The target was ferrous iron transport protein A from Bacteria, possibly a single domain of it: MTLDKAKRGQLIEILNIPDSSIRAQAIRLGICEGARLICAEKLPAGPIVLQNKMQEVAIGRRLAETIEVKAV

The binder was a nanobody, numbered here sequentially from its first residue, and it began as: QVQLVESGGGLVQAGGSLRLSCAASGSISSISEAGWYRQAPGKERELVAAIETIGDPTYYADSVKGRFTISRDNAKNTVYLQMNSLKPEDTAVYYCAAIDEGLWRRYWGQGTQVTVSS

The predicted pose of the binder on its target:
């Protein structure tokens, strides 16, 4: 599924970030393929908020539609 | 850093209207989306409306559809929430938030109180 389909409270695993420049930026935030994060907030048709240890990562809807994840 | 300043809150009778403003300043070039949230006493904060910096509004909560309108003025870096037909249930602190797409970060304003009396 794509990240925009994650539900609040769900643990997800990143499967694929297709754009190489976005992937490089995500790695700087500790987000890479195989990373597991909790969906702290899901907004219908809006941004996805992920909990990465002690920090919040906010991803806009259009980018979230391109990131492949699975429920863990 | 991004600073968000809300204004326009206050006390209004049921059926009345208010217009909230959220002015953005600082390093705003990568802000891609803004929204209004609210938090009533004893409840979780909820998204009320959202709008992209370029494009149309992307979200309204079911409880406000037809009554609230989010809009923007990019020349002033300001987002508005027009609230019509207000109900006592709309009483909450209203927060502006913005998403920085370059930093993958959400910024918050300080909040503005809206109180709707019966």
């Amino acid at each position: 599924m794509t990240l925009d389909k994650a539900k609040r409270g769900q643990l997800i695993e990143i499967l694929n970030i297709p754009d190489s420049s976005i992937r490089a930026q995500a790695i700087r935030l500790g987000i890479c393929e195989g990373a597991r994060l909790i969906c702290a907030e899901k907004l219908p048709a809006g941004p996805i908020v992920l909990q990465n240890k002690m920090q919040e990562v906010a991803i806009g809807r259009r980018l979230a539609e391109t990131i492949e994840v699975k429920a863990v | 850093q991004v600073q968000l300043v809300e204004s326009g809150g206050g006390l209004v009778q049921a059926g009345g209207s208010l217009r909230l403003s959220c002015a953005a300043s600082g390093s705003i070039s990568s802000i891609s989306e803004a929204g209004w949230y609210r938090q009533a006493p004893g409840k979780e904060r909820e998204l009320v409306a959202a709008i992209e910096t370029i494009g149309d509004p992307t979200y309204y909560a079911d409880s406000v559809k037809g009554r609230f309108t989010i809009s923007r003025d990019n020349a002033k870096n300001t987002v508005y929430l027009q609230m019509n037909s207000l109900k006592p249930e709309d009483t909450a602190v209203y927060y502006c938030a913005a998403i920085d797409e370059g930093l993958w970060r959400r910024y918050w304003g300080q909040g503005t109180q809206v109180t709707v009396s019966s």

No structure or outcome below was measured; the effect of each sequence change was inferred from how a structure prediction model judged the resulting interface.

### Mutant 1: I99F

The first replacement was in CDR3, where the binder's I99 packed against P47 of the target. Phenylalanine is also apolar, but larger and aromatic. The predicted affinity of the I99F variant, set against the starting design, came out ahead, and F99 was carried forward. In the model, F99 kept P47 and also reached A58, I59 and G60. Elsewhere, the binder's E52 lost its salt bridges with the target's R61 and R62. The broader apolar contact probably outweighed that loss.

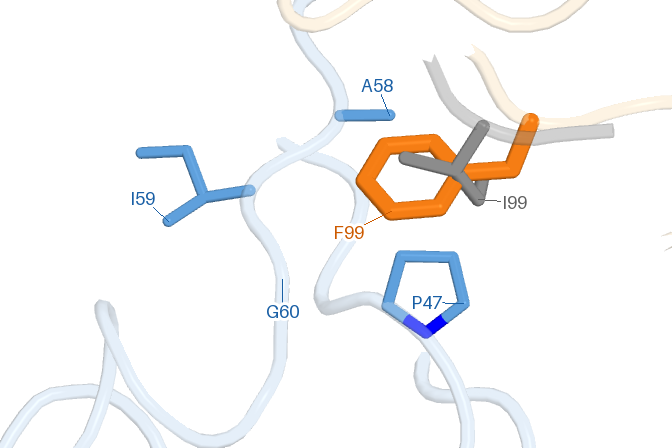
Close-up of I99F, with the old side chain in gray, the new one in orange and the target's P47, A58, I59 and G60 in blue. These views use one predicted model apiece and draw its polar contacts as dashes; the text counts only contacts that most of the models share.

### Mutant 2: Y59F

Y59, in CDR2, lay against the target's P44. Replacing it with phenylalanine removed the hydroxyl group and kept the aromatic ring. Y59F was predicted to be binding-neutral, so the best design so far kept its tyrosine. F59 packed on P44 just as Y59 had. The hydroxyl therefore seems to have contributed little here, and the ring appears to be what mattered.

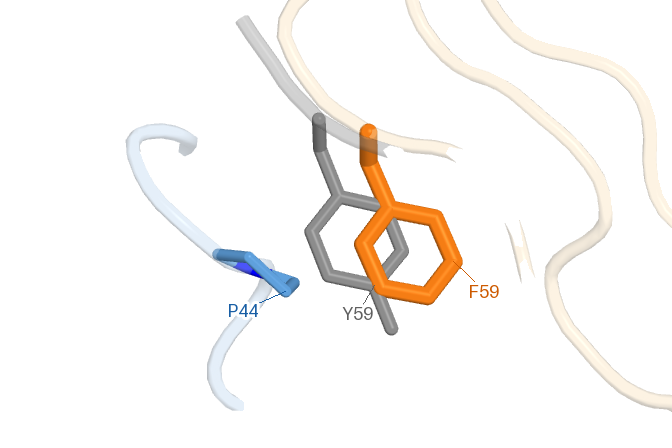
Close-up of Y59F beside the target's P44.

### Mutant 3: Y59R and G102R

Two replacements were made together. Y59 again packed on P44, while G102, in CDR3, made a hydrogen bond through its backbone to the target's Q25. Both became arginine, which is long and positively charged. So, the modelled double variant versus the best design so far: the variant was expected to bind more weakly, and it was set aside. R59 packed on P44 and A45 and hydrogen-bonded to the backbone of P44, but R102 only grazed Q25 and the backbone bond was gone. That loss may explain the result, though the pair does not show which replacement did the harm.

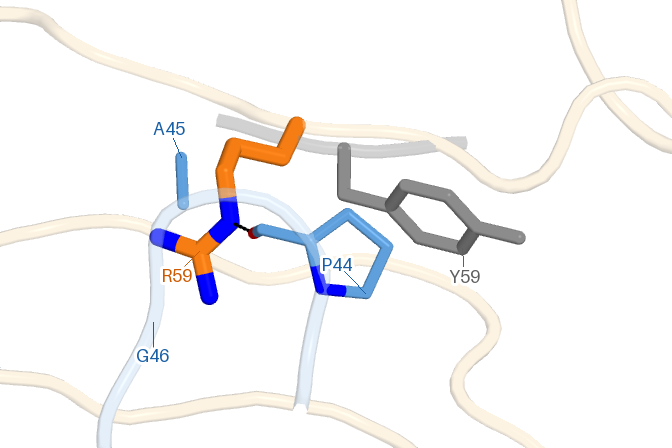
Close-up of Y59R near the target's P44, A45 and G46.

### Mutant 4: Y59L

The same CDR2 tyrosine, still resting on P44, was next replaced by leucine, which is apolar but has no aromatic ring. As far as binding the target goes, Y59L was predicted to be detrimental, and Y59 stayed. The model could not place L59 with confidence. Since phenylalanine had been tolerated, a flat ring seems to suit the proline better than a branched aliphatic chain.

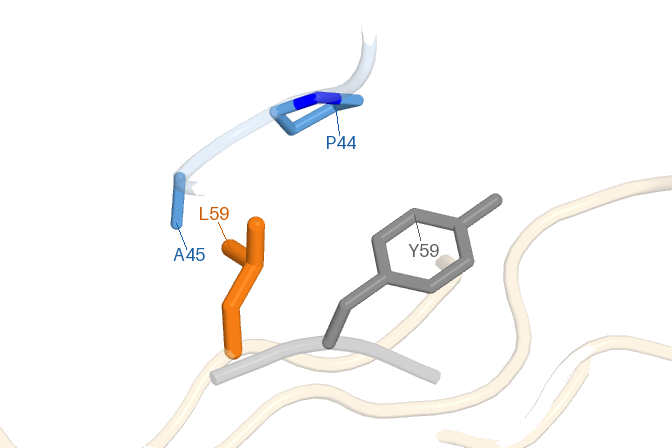
Close-up of Y59L near the target's P44 and A45.

### Mutant 5: L103S

L103, in CDR3, touched the target only lightly, at Q25 and L29. Serine is smaller and polar. The predicted affinity of the L103S variant, set against the best design so far, came out behind, so L103 was retained. No reliable position was found for S103. The lost contact was slight to begin with, and it does not fully account for the result.

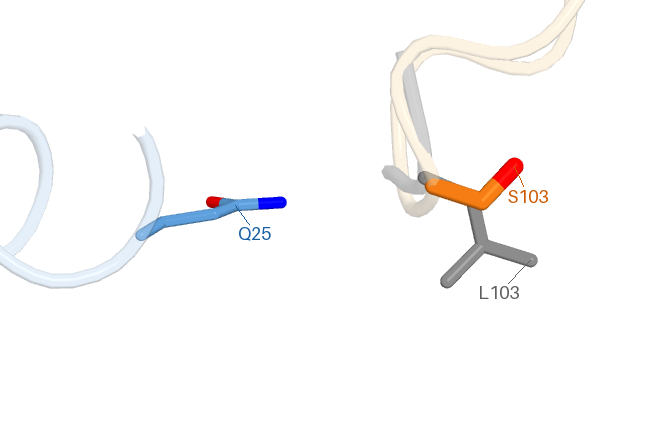
Close-up of L103S near the target's Q25.

### Mutant 6: R106Q

R106, in CDR3, formed salt bridges with two acidic target residues, E41 and E56, and packed on V49. Glutamine is polar but uncharged. R106Q was predicted to be a large loss for binding, and the arginine was kept. Q106 had no confident placement against the target. The likely reason is charge: glutamine can form hydrogen bonds, but it cannot form a salt bridge with either glutamate.

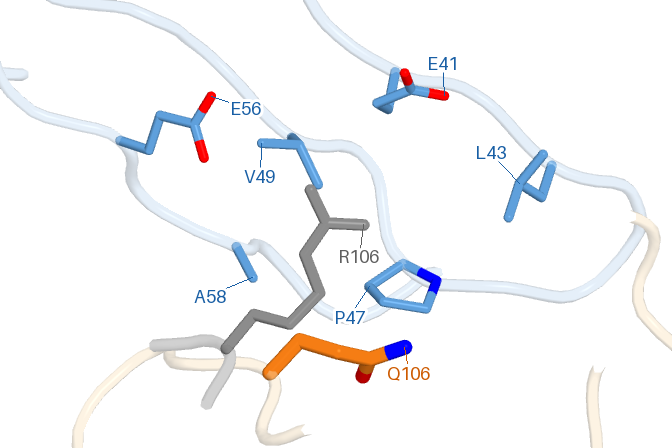
Close-up of R106Q near the target's E41, L43, P47, V49, E56 and A58.

### Mutant 7: W104R

W104, in CDR3, sat among the target's I22, A26, L29, V57, I59 and L63, with Q25 alongside, and its backbone hydrogen-bonded to that of A58. Arginine put a positive charge in this largely apolar setting. So, the modelled W104R variant versus the best design so far: the variant was expected to bind far more weakly, and it was not adopted. The tryptophan's contacts had no dependable replacement. A charged side chain is probably a poor match for so many apolar neighbors.

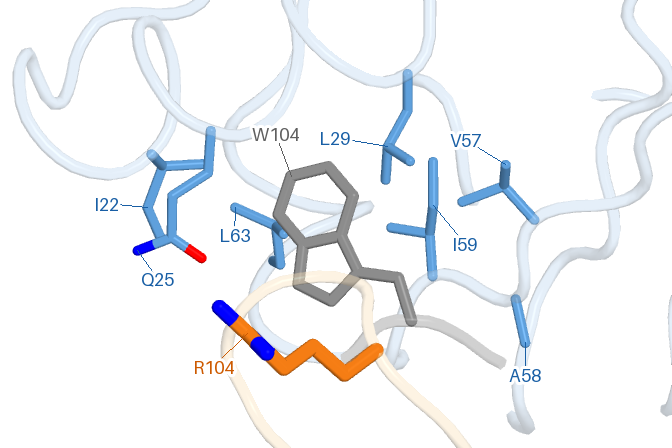
Close-up of W104R near the target's I22, Q25, L29, V57, A58, I59 and L63.

### Mutant 8: E33H and F99I

Two replacements came together. E33, in CDR1, only skimmed the target's A45, G46 and P47; histidine took its place. F99, which packed on P47, A58, I59 and G60, went back to the original isoleucine. As far as binding the target goes, the pair was predicted to be beneficial, and H33 and I99 both entered the best design so far. H33 now packed on P47, while I99 packed on L43, P47 and A58. Replacing an acidic side chain with a ring beside a proline may have helped, but the two effects cannot be separated.

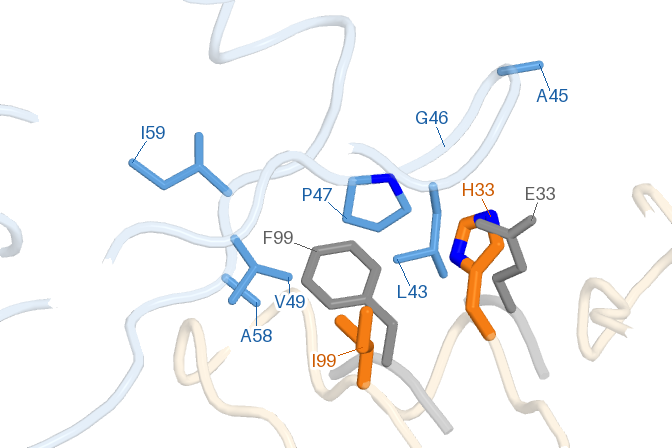
Close-up of E33H and F99I near the target's L43, A45, G46, P47, V49, A58 and I59.

### Mutant 9: W104D

W104 still occupied its apolar surroundings, from I22 to L63, and kept its backbone bond to A58. Aspartate is small and negatively charged. The predicted affinity of the W104D variant, set against the best design so far, came out far behind, and W104 remained. The model offered no trustworthy position for D104. As with arginine, a charge was probably unwelcome here, and aspartate also gave up most of the tryptophan's bulk.

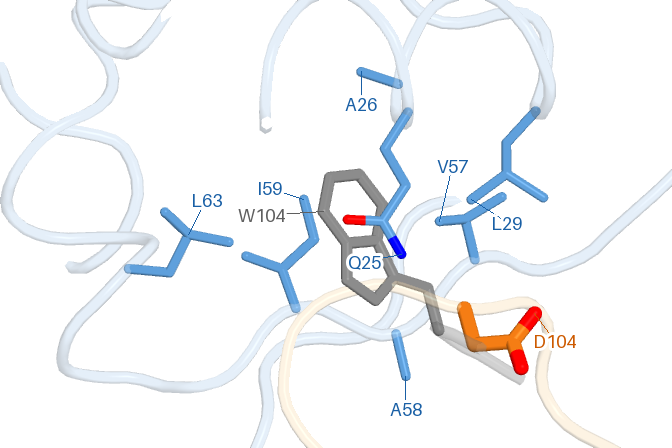
Close-up of W104D near the target's Q25, A26, L29, V57, A58, I59 and L63.

### Mutant 10: L103V and W104L

Neighboring CDR3 residues changed together: L103, lightly touching Q25 and L29, became valine, and W104, with its wide apolar contacts, became leucine. Both new side chains are apolar, but each is smaller than the one it replaced. The double replacement was predicted to be a loss for binding, and neither change was kept. L104 held on to I22, A26, L29 and V57 and to the backbone bond with A58, but it no longer packed on Q25, I59 or L63. V103 made the same faint contacts as before. Reduced bulk at position 104 is a plausible cause, though the pair leaves this unproven.

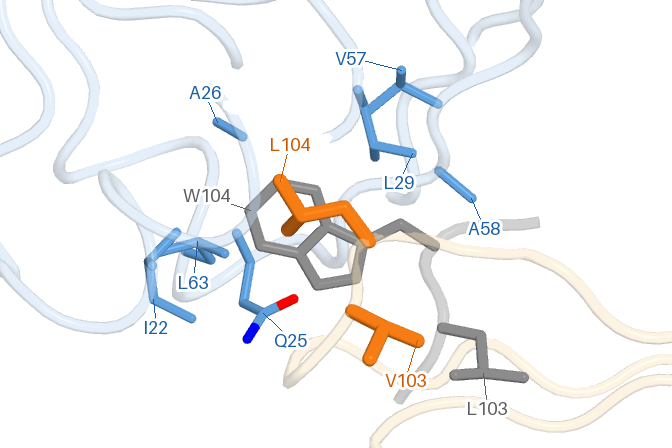
Close-up of L103V and W104L near the target's I22, Q25, A26, L29, V57, A58 and L63.

### Mutant 11: I99H and W104F

In this CDR3 pair, I99, packed on L43, P47 and A58, became histidine, and W104, in its apolar surroundings, became phenylalanine. The second replacement kept an aromatic ring but a smaller one. So, the modelled double variant versus the best design so far: the variant was expected to bind far more weakly, and it was dropped. Neither new residue could be placed confidently. Less apolar contact at both positions may be to blame, but the shares of H99 and F104 remain unknown.

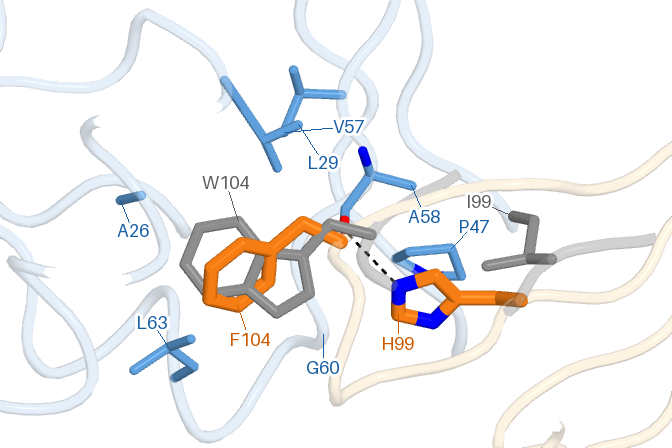
Close-up of I99H and W104F near the target's A26, L29, P47, V57, A58, G60 and L63.

### Mutant 12: R106K

R106 still bridged E41 and E56 and packed on V49. Lysine kept the positive charge on a different end group. As far as binding the target goes, R106K was predicted to be neutral, and the best design so far kept its arginine. K106 retained the salt bridge with E41 and packed on V49 and E56, although its salt bridge with E56 was gone. Given the poor result with uncharged glutamine, positive charge appears to be the main requirement.

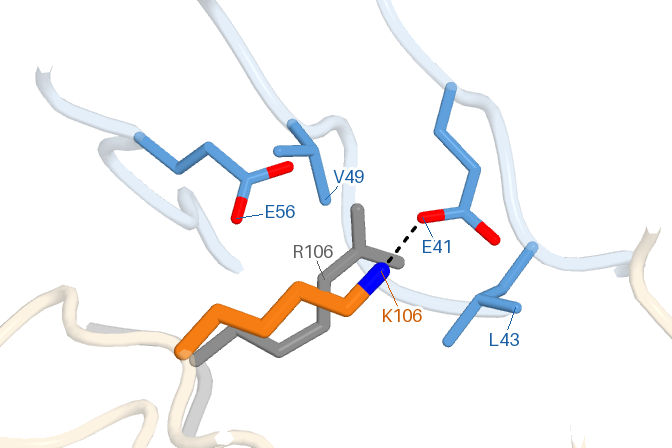
Close-up of R106K near the target's E41, L43, V49 and E56.

### Mutant 13: W104Q

W104 was replaced once more, this time by glutamine, which is polar and uncharged. The tryptophan's contacts were unchanged: its apolar neighbors, Q25, and the backbone of A58. The predicted affinity of the W104Q variant, set against the best design so far, came out far behind, and W104 was retained. Q104 had no confident pose at the interface. Removing the charge was evidently not enough; the polar side chain probably still suited its apolar neighbors badly.

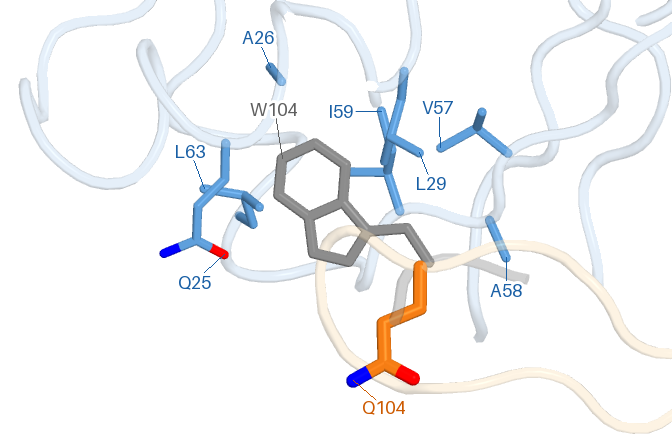
Close-up of W104Q near the target's Q25, A26, L29, V57, A58, I59 and L63.

### Mutant 14: E101R and L103I

E101, in CDR3, packed on the target's P47 and G60, and L103 lightly met Q25 and L29. Arginine reversed the charge at 101, while isoleucine kept 103 apolar. The pair was predicted to be a loss for binding, and both original residues stayed. R101 held no lasting contact with the target, and I103 touched it as faintly as L103 had. R106 gained contacts with E56, yet the outcome was still worse. The lost packing at 101 may have contributed, but the pair does not settle it.

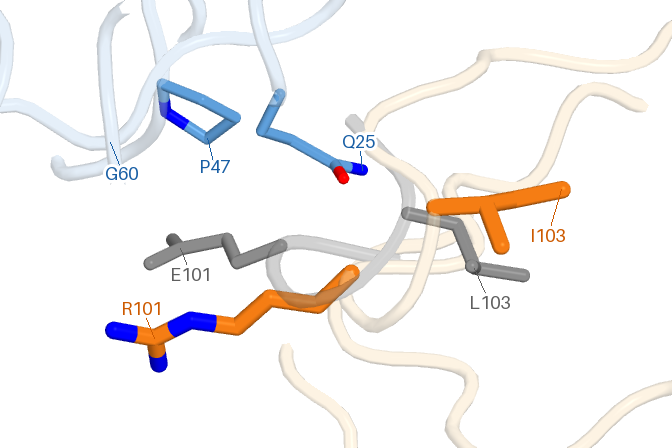
Close-up of E101R and L103I near the target's Q25, P47 and G60.

### Mutant 15: E52A and L103S

By now E52, in CDR2, had no steady contact with the target, and L103 still made its light contacts with Q25 and L29. Alanine removed the charge at 52, and serine returned to 103. So, the modelled double variant versus the best design so far: the variant was expected to bind more tightly, and A52 and S103 were carried forward. A52 made no steady contact either, and S103 just touched L29. R106, however, added a backbone-to-backbone hydrogen bond with E56 and packed on it, while I99 lost L43 and P47. The contacts do not clearly explain the gain, nor why serine at 103 fared differently from before; the surrounding sequence had changed as well.

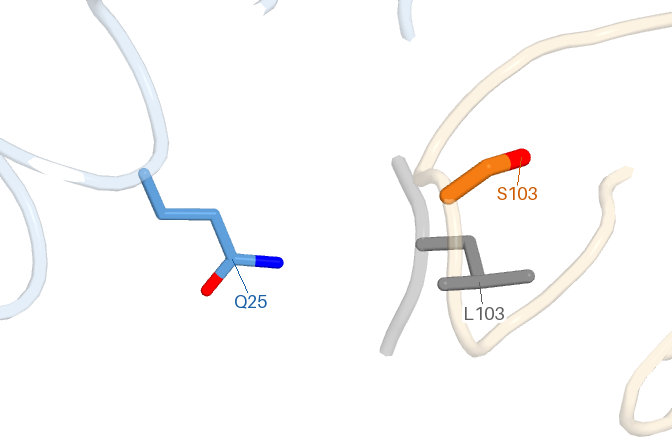
Close-up of L103S, from the double replacement, near the target's Q25.

### Mutant 16: S103Y and R106I

S103 brushed L29, while R106 held its salt bridges with E41 and E56, its backbone bond to E56 and its packing on V49 and E56. Tyrosine added a large ring at 103, and isoleucine took the charge from 106. As far as binding the target goes, the pair was predicted to be strongly detrimental, and neither was adopted. I106 still packed on V49 and E56, but the salt bridges and the backbone bond had vanished; Y103 found no stable contact. Loss of the positive charge is the likelier cause, though tyrosine's part is unresolved.

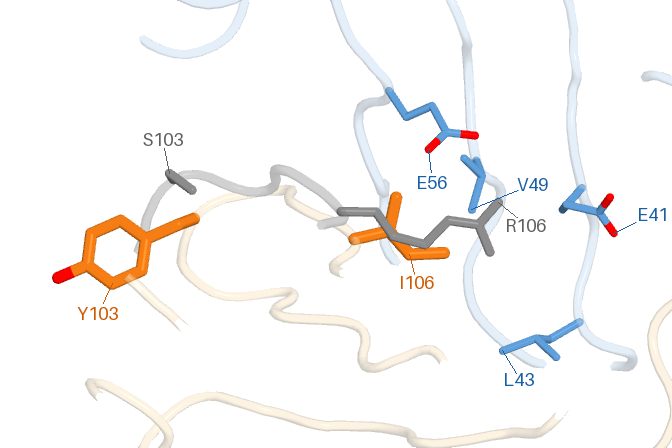
Close-up of S103Y and R106I near the target's E41, L43, V49 and E56.

### Mutant 17: S103L and W104T

Leucine returned to position 103, where serine barely met L29, and threonine replaced W104, which still packed on I22, Q25, L29, V57, I59 and L63. Threonine is much smaller than tryptophan and partly polar. The predicted affinity of the double variant, set against the best design so far, came out far behind, and S103 and W104 were kept. Neither new side chain had a confident position. Threonine probably could not fill the tryptophan's place, although the effect of L103 was not isolated.

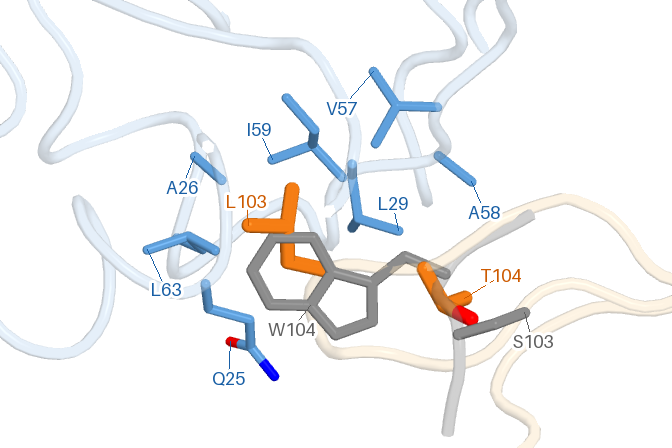
Close-up of S103L and W104T near the target's Q25, A26, L29, V57, A58, I59 and L63.

### Mutant 18: R106D

R106, with its salt bridges to E41 and E56, was replaced by aspartate, reversing the charge. R106D was predicted to be a large loss for binding, and the arginine stayed. D106 could not be placed with confidence. Negative charge facing two glutamates would be expected to repel where arginine had attracted.

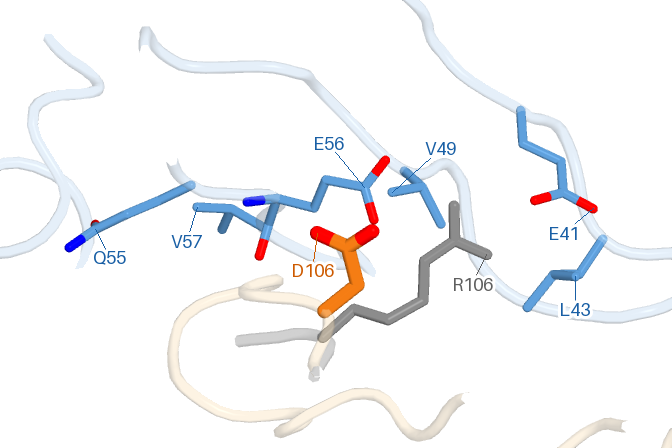
Close-up of R106D, laid onto the earlier design's pose, near the target's E41, L43, V49, Q55, E56 and V57.

### Mutant 19: H33Y

H33, in CDR1, packed on P47. Tyrosine offered a larger aromatic ring with a hydroxyl group. So, the modelled H33Y variant versus the best design so far: the variant was expected to bind more tightly, and Y33 was carried forward. Y33 packed on L43, G46 and P47, and its side chain hydrogen-bonded to the backbone of P44. The larger ring and the added hydrogen bond probably both suited this stretch of the target.

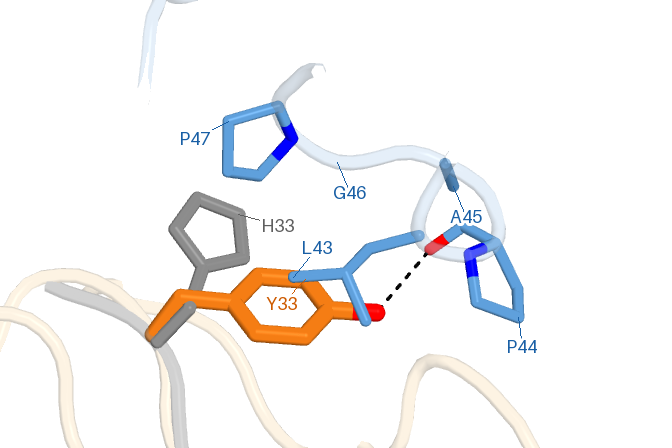
Close-up of H33Y near the target's L43, P44, A45, G46 and P47.

### The final design

The H33Y mutant was the overall best, with a predicted affinity far ahead of the starting design. It differed from that design at three positions, E33Y, E52A and L103S, and its sequence was: QVQLVESGGGLVQAGGSLRLSCAASGSISSISYAGWYRQAPGKERELVAAIATIGDPTYYADSVKGRFTISRDNAKNTVYLQMNSLKPEDTAVYYCAAIDEGSWRRYWGQGTQVTVSS

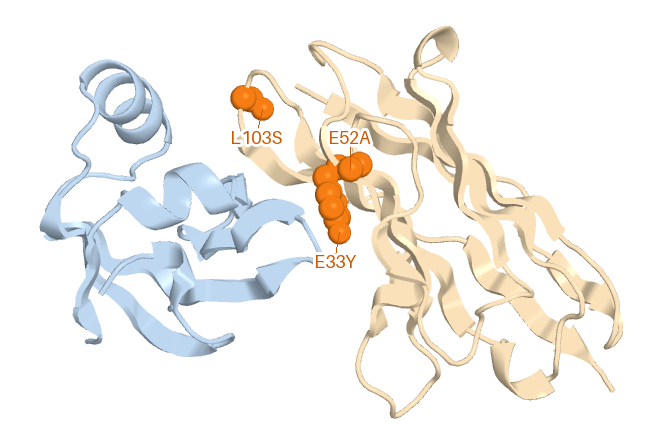
The whole final complex, with the target in pale blue, the binder in pale orange and the side chains that differ from the start as orange spheres.

### What this target wants from a binder

The predictions favor a large aromatic anchor at position 104. Tryptophan there met the target's I22, A26, L29, V57, I59 and L63, and no replacement matched it. Arginine, aspartate and glutamine each failed badly on their own; leucine, phenylalanine and threonine also fell short, but only alongside a second change.

Position 106 calls for a positive charge facing E41 and E56. Arginine and lysine were predicted to serve about equally, while neutral glutamine and acidic aspartate were strongly disfavored. Isoleucine pointed the same way, though it was tried in a pair.

Around P44 and P47, aromatic side chains looked well suited. At position 59, tyrosine and phenylalanine were equivalent and leucine was worse. At position 33, tyrosine improved on histidine; histidine's own advantage over glutamate came with another change and is less certain.

Other lessons are softer. Position 99 accepted isoleucine or phenylalanine, both apolar, and its best choice seemed to depend on the rest of the design. Serine at 103 was unfavorable in one setting and part of a gain in another, so no firm rule follows. The backbone bond from G102 to Q25 seems worth preserving, and E101 worth leaving alone, but both were tested only in pairs. Above all, the predictions advise against putting polar or charged groups in place of W104, and against giving up the positive charge at 106.